# Changing a 65-residue minibinder against UPF0201 protein NSED_09530

Target, UPF0201 protein NSED_09530 (possibly one domain of it): MKIPNIHCKIEMICPVNLSEDPEKVKQAISNIFPFSEIKNENFSIKAQSKELRSLEKIYETIFSTQSQKSYTRNLENNLEDDSTWFFLNKQAAFVEKVAICDEAEESPLGPIKVTLTSSNIDEIIDWIAFPN

Starting binder: SPFKNPFDPESDDKEVWKEAVEIIEKMFINGLDDEDLKKLEELIKKNPGVYELVKYGLKKVLLRQ

Modelled complex:
Amino acid sequence: MKIPNIHCKIEMICPVNLSEDPEKVKQAISNIFPFSEIKNENFSIKAQSKELRSLEKIYETIFSTQSQKSYTRNLENNLEDDSTWFFLNKQAAFVEKVAICDEAEESPLGPIKVTLTSSNIDEIIDWIAFPN
Amino acid sequence: SPFKNPFDPESDDKEVWKEAVEIIEKMFINGLDDEDLKKLEELIKKNPGVYELVKYGLKKVLLRQ
Repeated sequence: MKIPNIHCKIEMICPVNLSEDPEKVKQAISNIFPFSEIKNENFSIKAQSKELRSLEKIYETIFSTQSQKSYTRNLENNLEDDSTWFFLNKQAAFVEKVAICDEAEESPLGPIKVTLTSSNIDEIIDWIAFPN
Repeated sequence: SPFKNPFDPESDDKEVWKEAVEIIEKMFINGLDDEDLKKLEELIKKNPGVYELVKYGLKKVLLRQ
């Protein structure tokens, strides 16, 4: 994986339902996003990173599963100014798997919402969606 | 019995969910054989929430281009 020298803010938010252990929801996020800073808030876990290497597991999954079209569709459809976003399945993340959702309902316990912000967002999208 | 939320503090269903996700992943790559289908039936019996993962996996396969 070749990481471009581009600034990118990566933000994640995932709901914590009333019956759920926040530490397990933290685990789901940290399984997919290494090097991220995580904090508990009321009814959610939030995390952030400014390091593109936090996206390495997603990058590798796109290559190994040939899911470029799904990610490109979401990243391009959700692009607004210098930000874009996509959903990941919360339960899959808990077991260390990356599964993109086209709709929030595809993650029945709520999705992980991943927001990418960069002045070079098009280069970030190209880098993610066309892994080597 | 009612399905268990893997994020419940009392839940020990993590392995059931891991096996289910691995089978759904295989469906995207190669499709499922009869052994995979029998395994999914067993996992759904252990945790009916696995059925929701199967539905989303099938939807993604049918809608891919």

The binder meets the target in three places. In its N-terminal loop, F7 lies among target residues E20, K24, V25, A28, K90, Q91, F94 and L109, and makes a backbone-to-backbone hydrogen bond with target D21. Binder helix 1 runs along target Q91, A92, F94, V95 and K97. Binder helix 3 reaches an acidic stretch that includes target E103 and E106.

All structures and binding effects here are computed estimates, and confirming them would take experiments. Each design is compared with the baseline, meaning the best design up to that point.

## Design 1: K to Y at position 14, Y to R at position 56

Binder K14, in helix 1, rests against target F94, and binder Y56, in helix 3, lies against target E106. With both replaced, the design is predicted to bind worse, so the starting sequence remains the baseline.

The variant cannot be placed reliably on the target. An aromatic ring beside a phenylalanine and an arginine beside a glutamate both sound reasonable, but the original side chains may fit better in shape. Either change could be responsible.

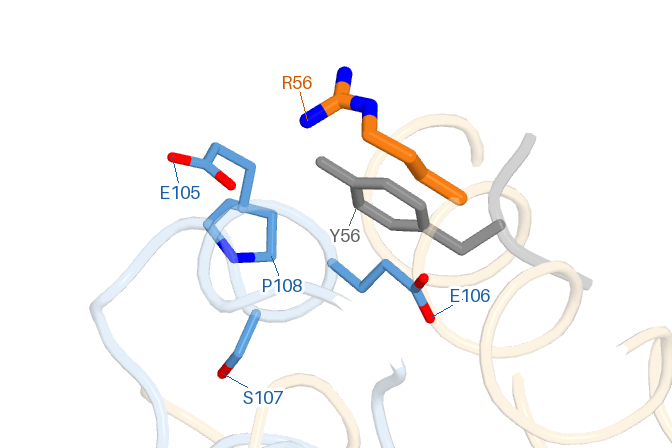
Y to R at binder position 56, laid onto the earlier pose near target E105, E106, S107 and P108, with the old side chain gray, the new one orange and target residues blue. The close-ups each come from a single predicted structure, whose polar contacts are dashed; a bond that most other predictions lack is treated as absent in the text.

## Design 2: D to S at position 8, W to F at position 17

Binder D8, in the loop, hydrogen-bonds to target K24 through its backbone, while binder W17, in helix 1, leans on target Q91. The pair gives a predicted gain, and both changes carry forward.

S8 keeps the backbone bond and F17 still meets Q91. Binder E22, I29 and E52 pick up contacts with target K97, T65 and P108, respectively, while binder V21 loses target V95. The smaller ring may let the helices settle differently, or serine may help by removing a negative charge near target E20 and D21. Neither change is tested alone.

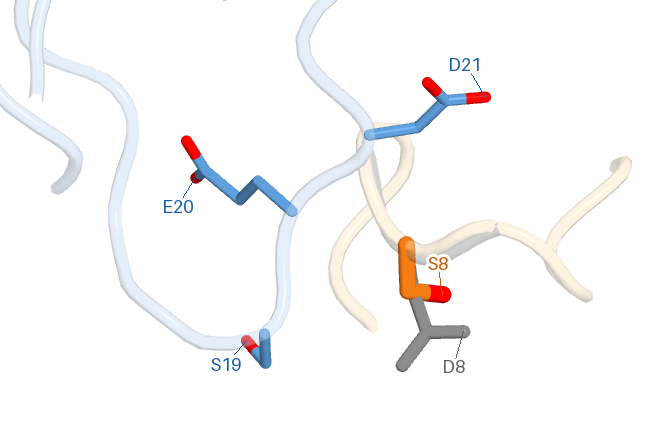
D to S at binder position 8, with target S19, E20 and D21.

## Design 3: P to K at position 9, L to K at position 53

Binder P9 sits against target D21, and binder L53, in helix 3, only grazes target N89. This design comes out far behind in the prediction and is dropped.

No dependable binding position emerges. Proline restricts the backbone and may hold the loop in shape, while leucine may support the binder's own hydrophobic packing. A flexible, charged lysine could upset either role.

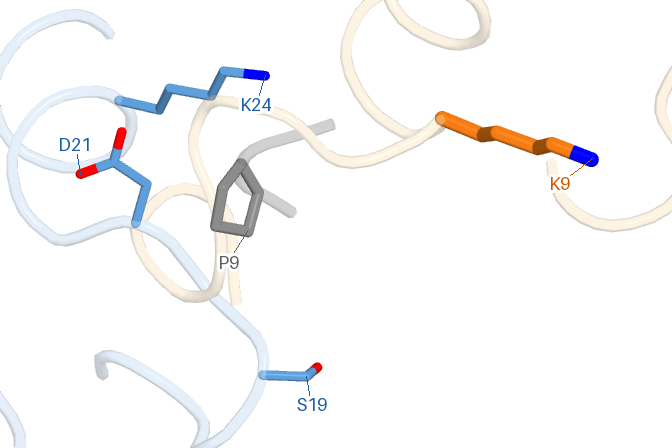
P to K at binder position 9, laid onto the earlier pose beside target S19, D21 and K24.

## Design 4: I to E at position 29

Binder I29, in helix 1, touches target T65. Changing it alone brings a large predicted loss, and isoleucine stays.

The model no longer settles on a bound arrangement. A likely reason is that isoleucine gives the threonine's methyl group a nonpolar partner, whereas glutamate would have to shed water from its charge to sit in the same place.

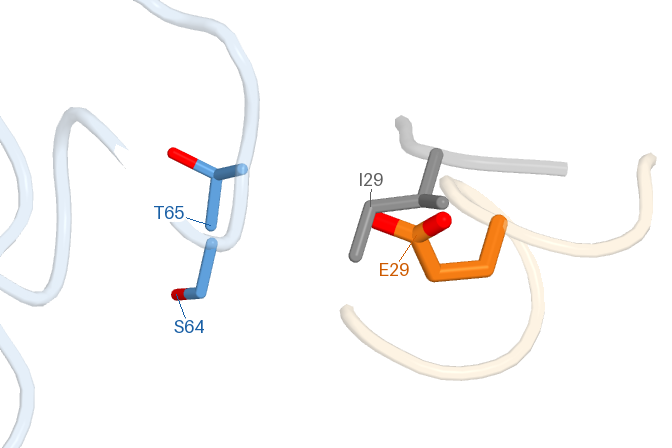
I to E at binder position 29, next to target S64 and T65.

## Design 5: P to K at position 9, V to E at position 54

Binder P9 contacts target D21, while binder V54, in helix 3, has no lasting contact with the target. The prediction puts this combination behind the baseline, and it is set aside.

Its placement is uncertain too. Lysine near the acidic D21 might be expected to help, but any attraction may be outweighed by a looser loop or by a new charge in helix 3. The two effects cannot be separated here.

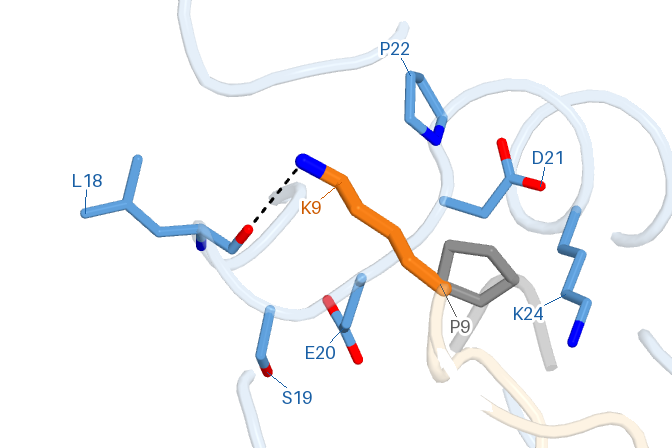
P to K at binder position 9, with target L18, S19, E20, D21, P22 and K24.

## Design 6: P to K at position 2

Binder P2 lies near the start of the chain and does not consistently touch the target. The result is a large predicted gain, and this design becomes the baseline.

K2 has no stable target contact either. Elsewhere, binder V21 regains target V95, binder Y56 adds target E105, and binder E22 loses target K97. These shifts do not clearly explain so large an effect. Added positive charge may suit a site with many acidic residues, or removing proline may let the loop sit better.

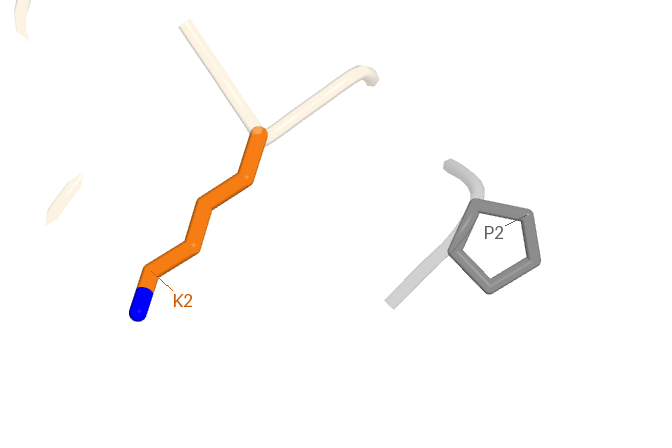
P to K at binder position 2, with the old binder laid onto the new pose and no target residue close enough to draw.

## Design 7: P to D at position 48

Binder P48, in helix 3, makes no regular contact with the target. The variant is predicted to bind much worse and is not kept.

D48 also stays clear of the target. However, binder K14 loses a hydrogen bond to the backbone of target F94, binder Y56 loses target E105, and binder K60 ends up near the like charge of target R73. Proline may help set the position of helix 3, so its replacement could be felt some distance away.

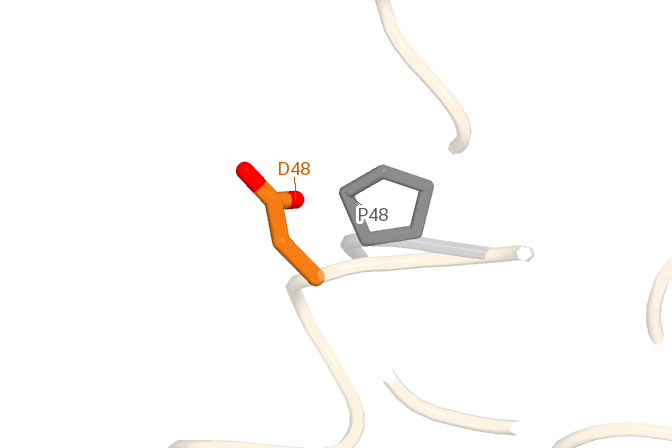
P to D at binder position 48, with no target residue near enough to show.

## Design 8: P to D at position 48, V to E at position 54

Neither of these helix 3 residues has a steady partner on the target. Making both acidic produces a large predicted loss, leaving the baseline unchanged.

The new side chains also stay off the target, but the loop gives up contacts: binder N5 no longer nestles against target E20 or L109, and binder F7 loses L109. Since D48 alone already carries a large predicted loss, this says little about E54.

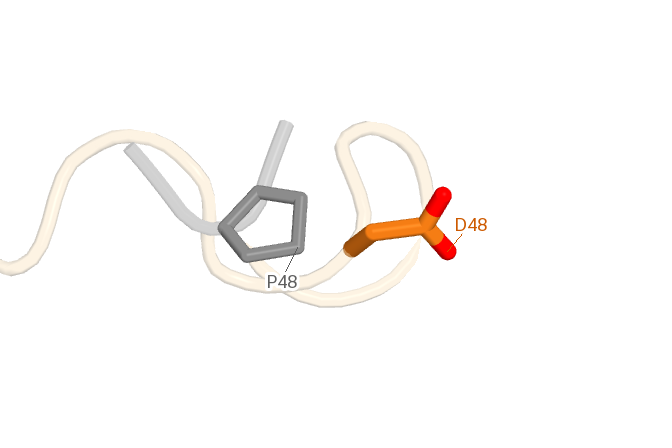
P to D at binder position 48, with the old binder laid onto the new pose and no target residue within drawing range.

## Design 9: N to L at position 5, P to K at position 9

Binder N5 hydrogen-bonds to target E20 and lies against both E20 and L109, while binder P9 meets target D21. The design falls far behind in the prediction and is discarded.

There is no trustworthy complex to inspect. Leucine might suit L109, but its side chain cannot hydrogen-bond to E20. All three designs with lysine at position 9 show a predicted loss, though each has a second change, so the case for proline remains circumstantial.

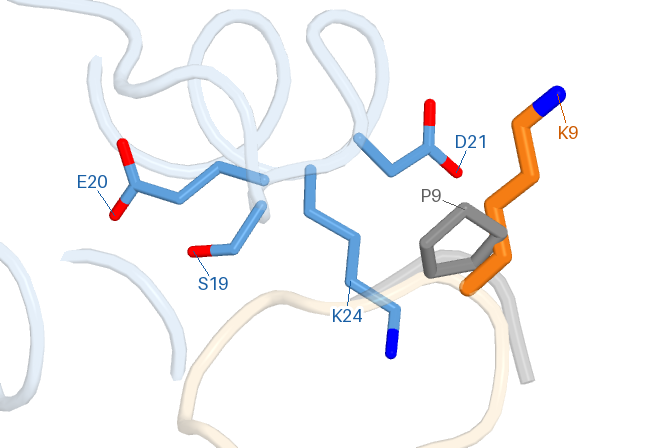
P to K at binder position 9, near target S19, E20, D21 and K24.

## Design 10: V to E at position 54

Binder V54, which has no persistent target contact, is now changed by itself. Predicted binding is much worse, so valine stays.

The binder's location on the target becomes unclear, and interface contacts do not explain why. Valine may help hold the helices together, a job a charged side chain does poorly. Extra negative charge may also be unwelcome near this site.

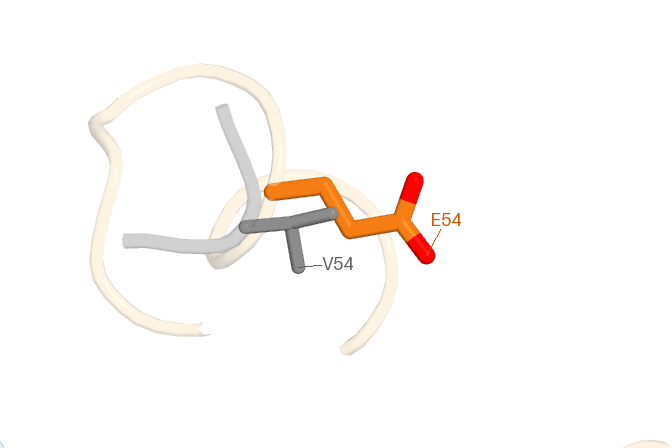
V to E at binder position 54, with no target residue close enough to appear.

## Design 11: L to K at position 53, V to E at position 54

In this baseline, binder L53 brushes target N89 and Q91, while binder V54 has no steady target partner. Together the changes give a large predicted loss, and neither is retained.

Again the model finds no convincing placement. The two new charges cancel, so net charge alone cannot account for this result. Losing two neighboring hydrophobic side chains from helix 3 is a more plausible cause.

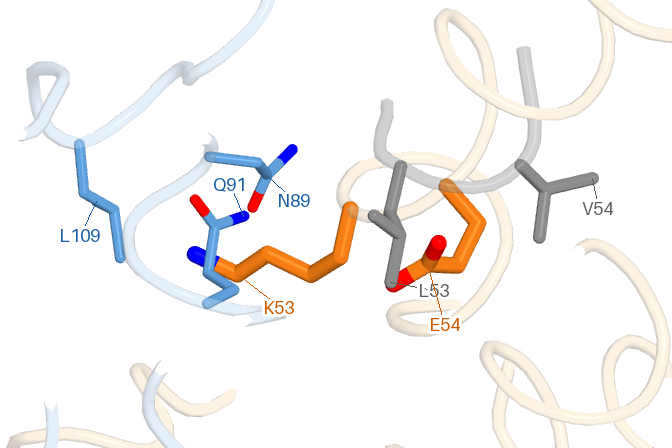
L to K at binder position 53 and V to E at position 54, with target N89, Q91 and L109.

## Design 12: E to K at position 15

Binder E15 is in helix 1 and forms no lasting contact with the target. Reversing its charge leaves the design far behind in the prediction, and glutamate is kept.

K15 gains no target partner, and the contacts offer no explanation. A negative charge early in a helix often stabilizes it, and this one may also pair with nearby binder K18. Whatever helps at position 2, adding positive charge is not a general recipe.

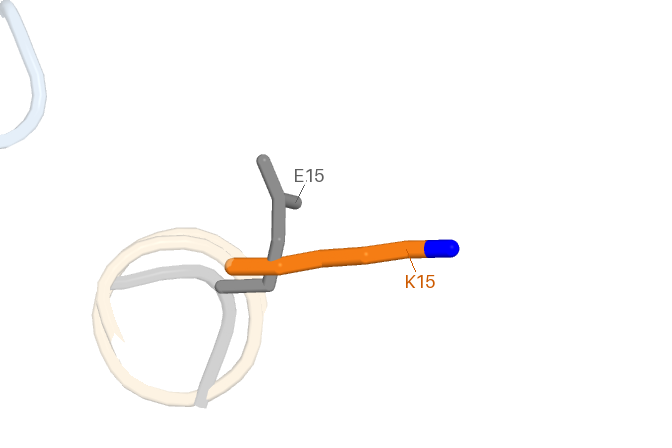
E to K at binder position 15, with no target residue near enough to draw.

## Design 13: I to N at position 29, K to I at position 60

Binder I29 rests on target T65, and binder K60, in helix 3, forms salt bridges with target D102 and E106. This pair is predicted to bind far worse, and the baseline stands.

The bound arrangement is unresolved. Isoleucine at position 60 cannot form salt bridges, and asparagine, like glutamate earlier, makes position 29 polar. Either could account for the loss.

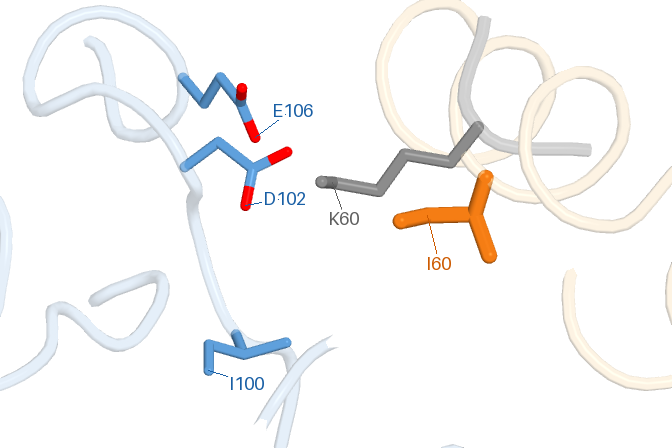
K to I at binder position 60, beside target I100, D102 and E106.

## Design 14: E to R at position 25, F to L at position 28

Binder E25 forms a salt bridge with target K97 and touches target T65, which binder F28 also contacts. A large predicted loss follows, so both original helix 1 residues remain.

The variant has no well-defined position on the target. Arginine would put a positive charge beside K97, turning attraction into repulsion, and leucine offers T65 less surface than phenylalanine does. Their separate contributions are unknown.

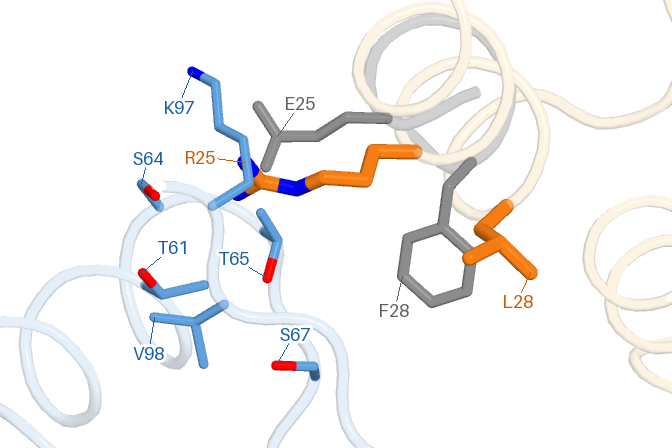
E to R at binder position 25 and F to L at position 28, with target T61, S64, T65, S67, K97 and V98.

## Design 15: F to K at position 7

The ring of binder F7 sits in the pocket that includes target V25, A28, F94 and L109, flanked by E20, K24, K90 and Q91. With lysine there, the design comes out far behind in the prediction and goes no further.

No reliable complex forms in the model. Lysine probably cannot fill the space a flat ring occupies, and it would bring a charge into largely nonpolar surroundings, close to target K24 and K90.

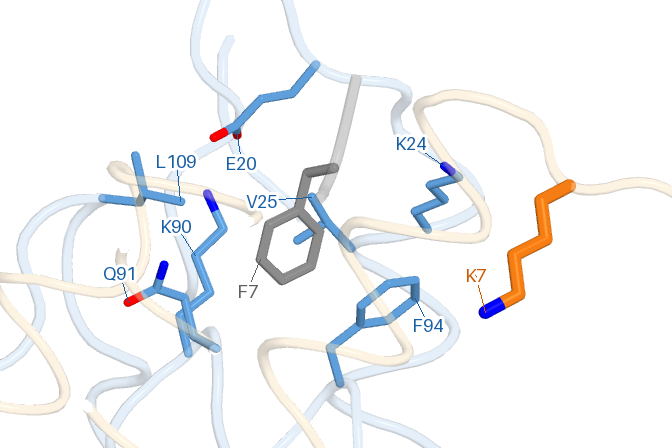
F to K at binder position 7, laid onto the earlier pose among target E20, K24, V25, K90, Q91, F94 and L109.

## Design 16: L to K at position 53

Binder L53, with its light contact to target N89 and Q91, is changed alone this time. The predicted loss is large, and leucine stays.

The model cannot place this variant with confidence. Such a faint contact hardly explains the result, so leucine may matter mainly for the binder's own packing. This change could by itself account for the loss in design 3, although that used an earlier baseline.

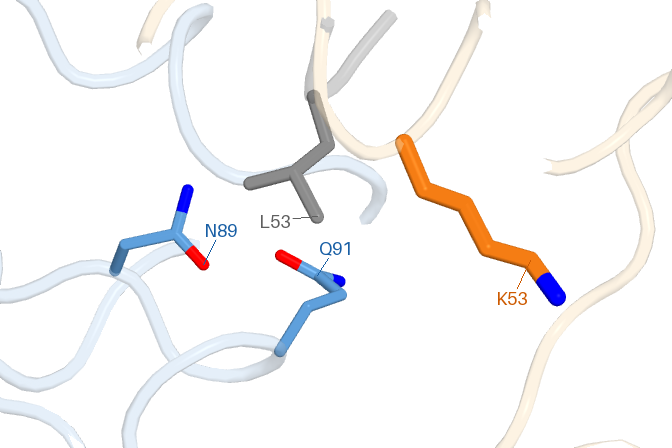
L to K at binder position 53, near target N89 and Q91.

## The final design and what the predictions favor

The best overall is design 6, which carries P to K at position 2, D to S at position 8 and W to F at position 17. It is predicted to bind much better than the start, with a confidently modelled interface.

Final binder: SKFKNPFSPESDDKEVFKEAVEIIEKMFINGLDDEDLKKLEELIKKNPGVYELVKYGLKKVLLRQ

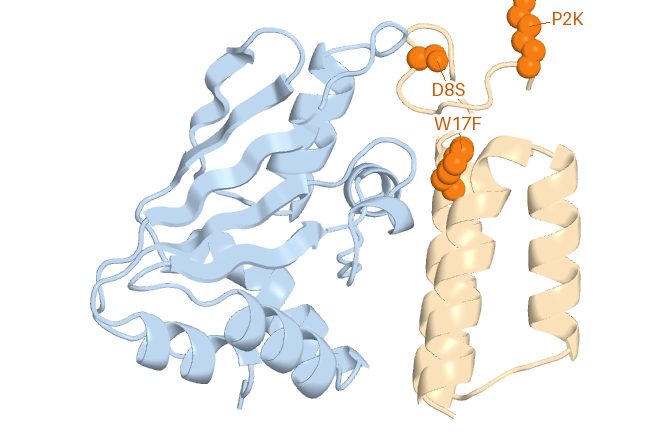
The whole final complex, with the target pale blue, the binder pale orange and the side chains that differ from the start as orange spheres.

The predictions favor an aromatic anchor at binder position 7, in the pocket around target V25, A28, F94 and L109. Around it, binder N5 hydrogen-bonds to target E20, the backbones of binder P6, S8 and S11 bond to target K24, and binder P9 meets target D21. Lysine is favored over proline at binder position 2, for reasons that remain unclear.

Along helix 1, the favored design sets binder K14, F17, K18 and V21 against the target's Q91 to K97 stretch. Binder F28 and I29 give target T65 nonpolar partners, and acidic binder E25 pairs with target K97. From helix 3, binder Y56 lies against target E105 and E106, positive binder K60 bridges to target D102 and E106, and binder R64 hydrogen-bonds to the backbone of target T65 and Q66. Many of these residues are changed only in pairs or not at all, so their individual importance is less certain.

The clearest things to avoid, each with a large predicted loss on its own, are lysine at binder positions 7, 15 or 53, glutamate at 29 or 54, and aspartate at 48. Four of those six positions have little or no target contact, so the predictions also favor preserving the residues that probably hold the binder in shape.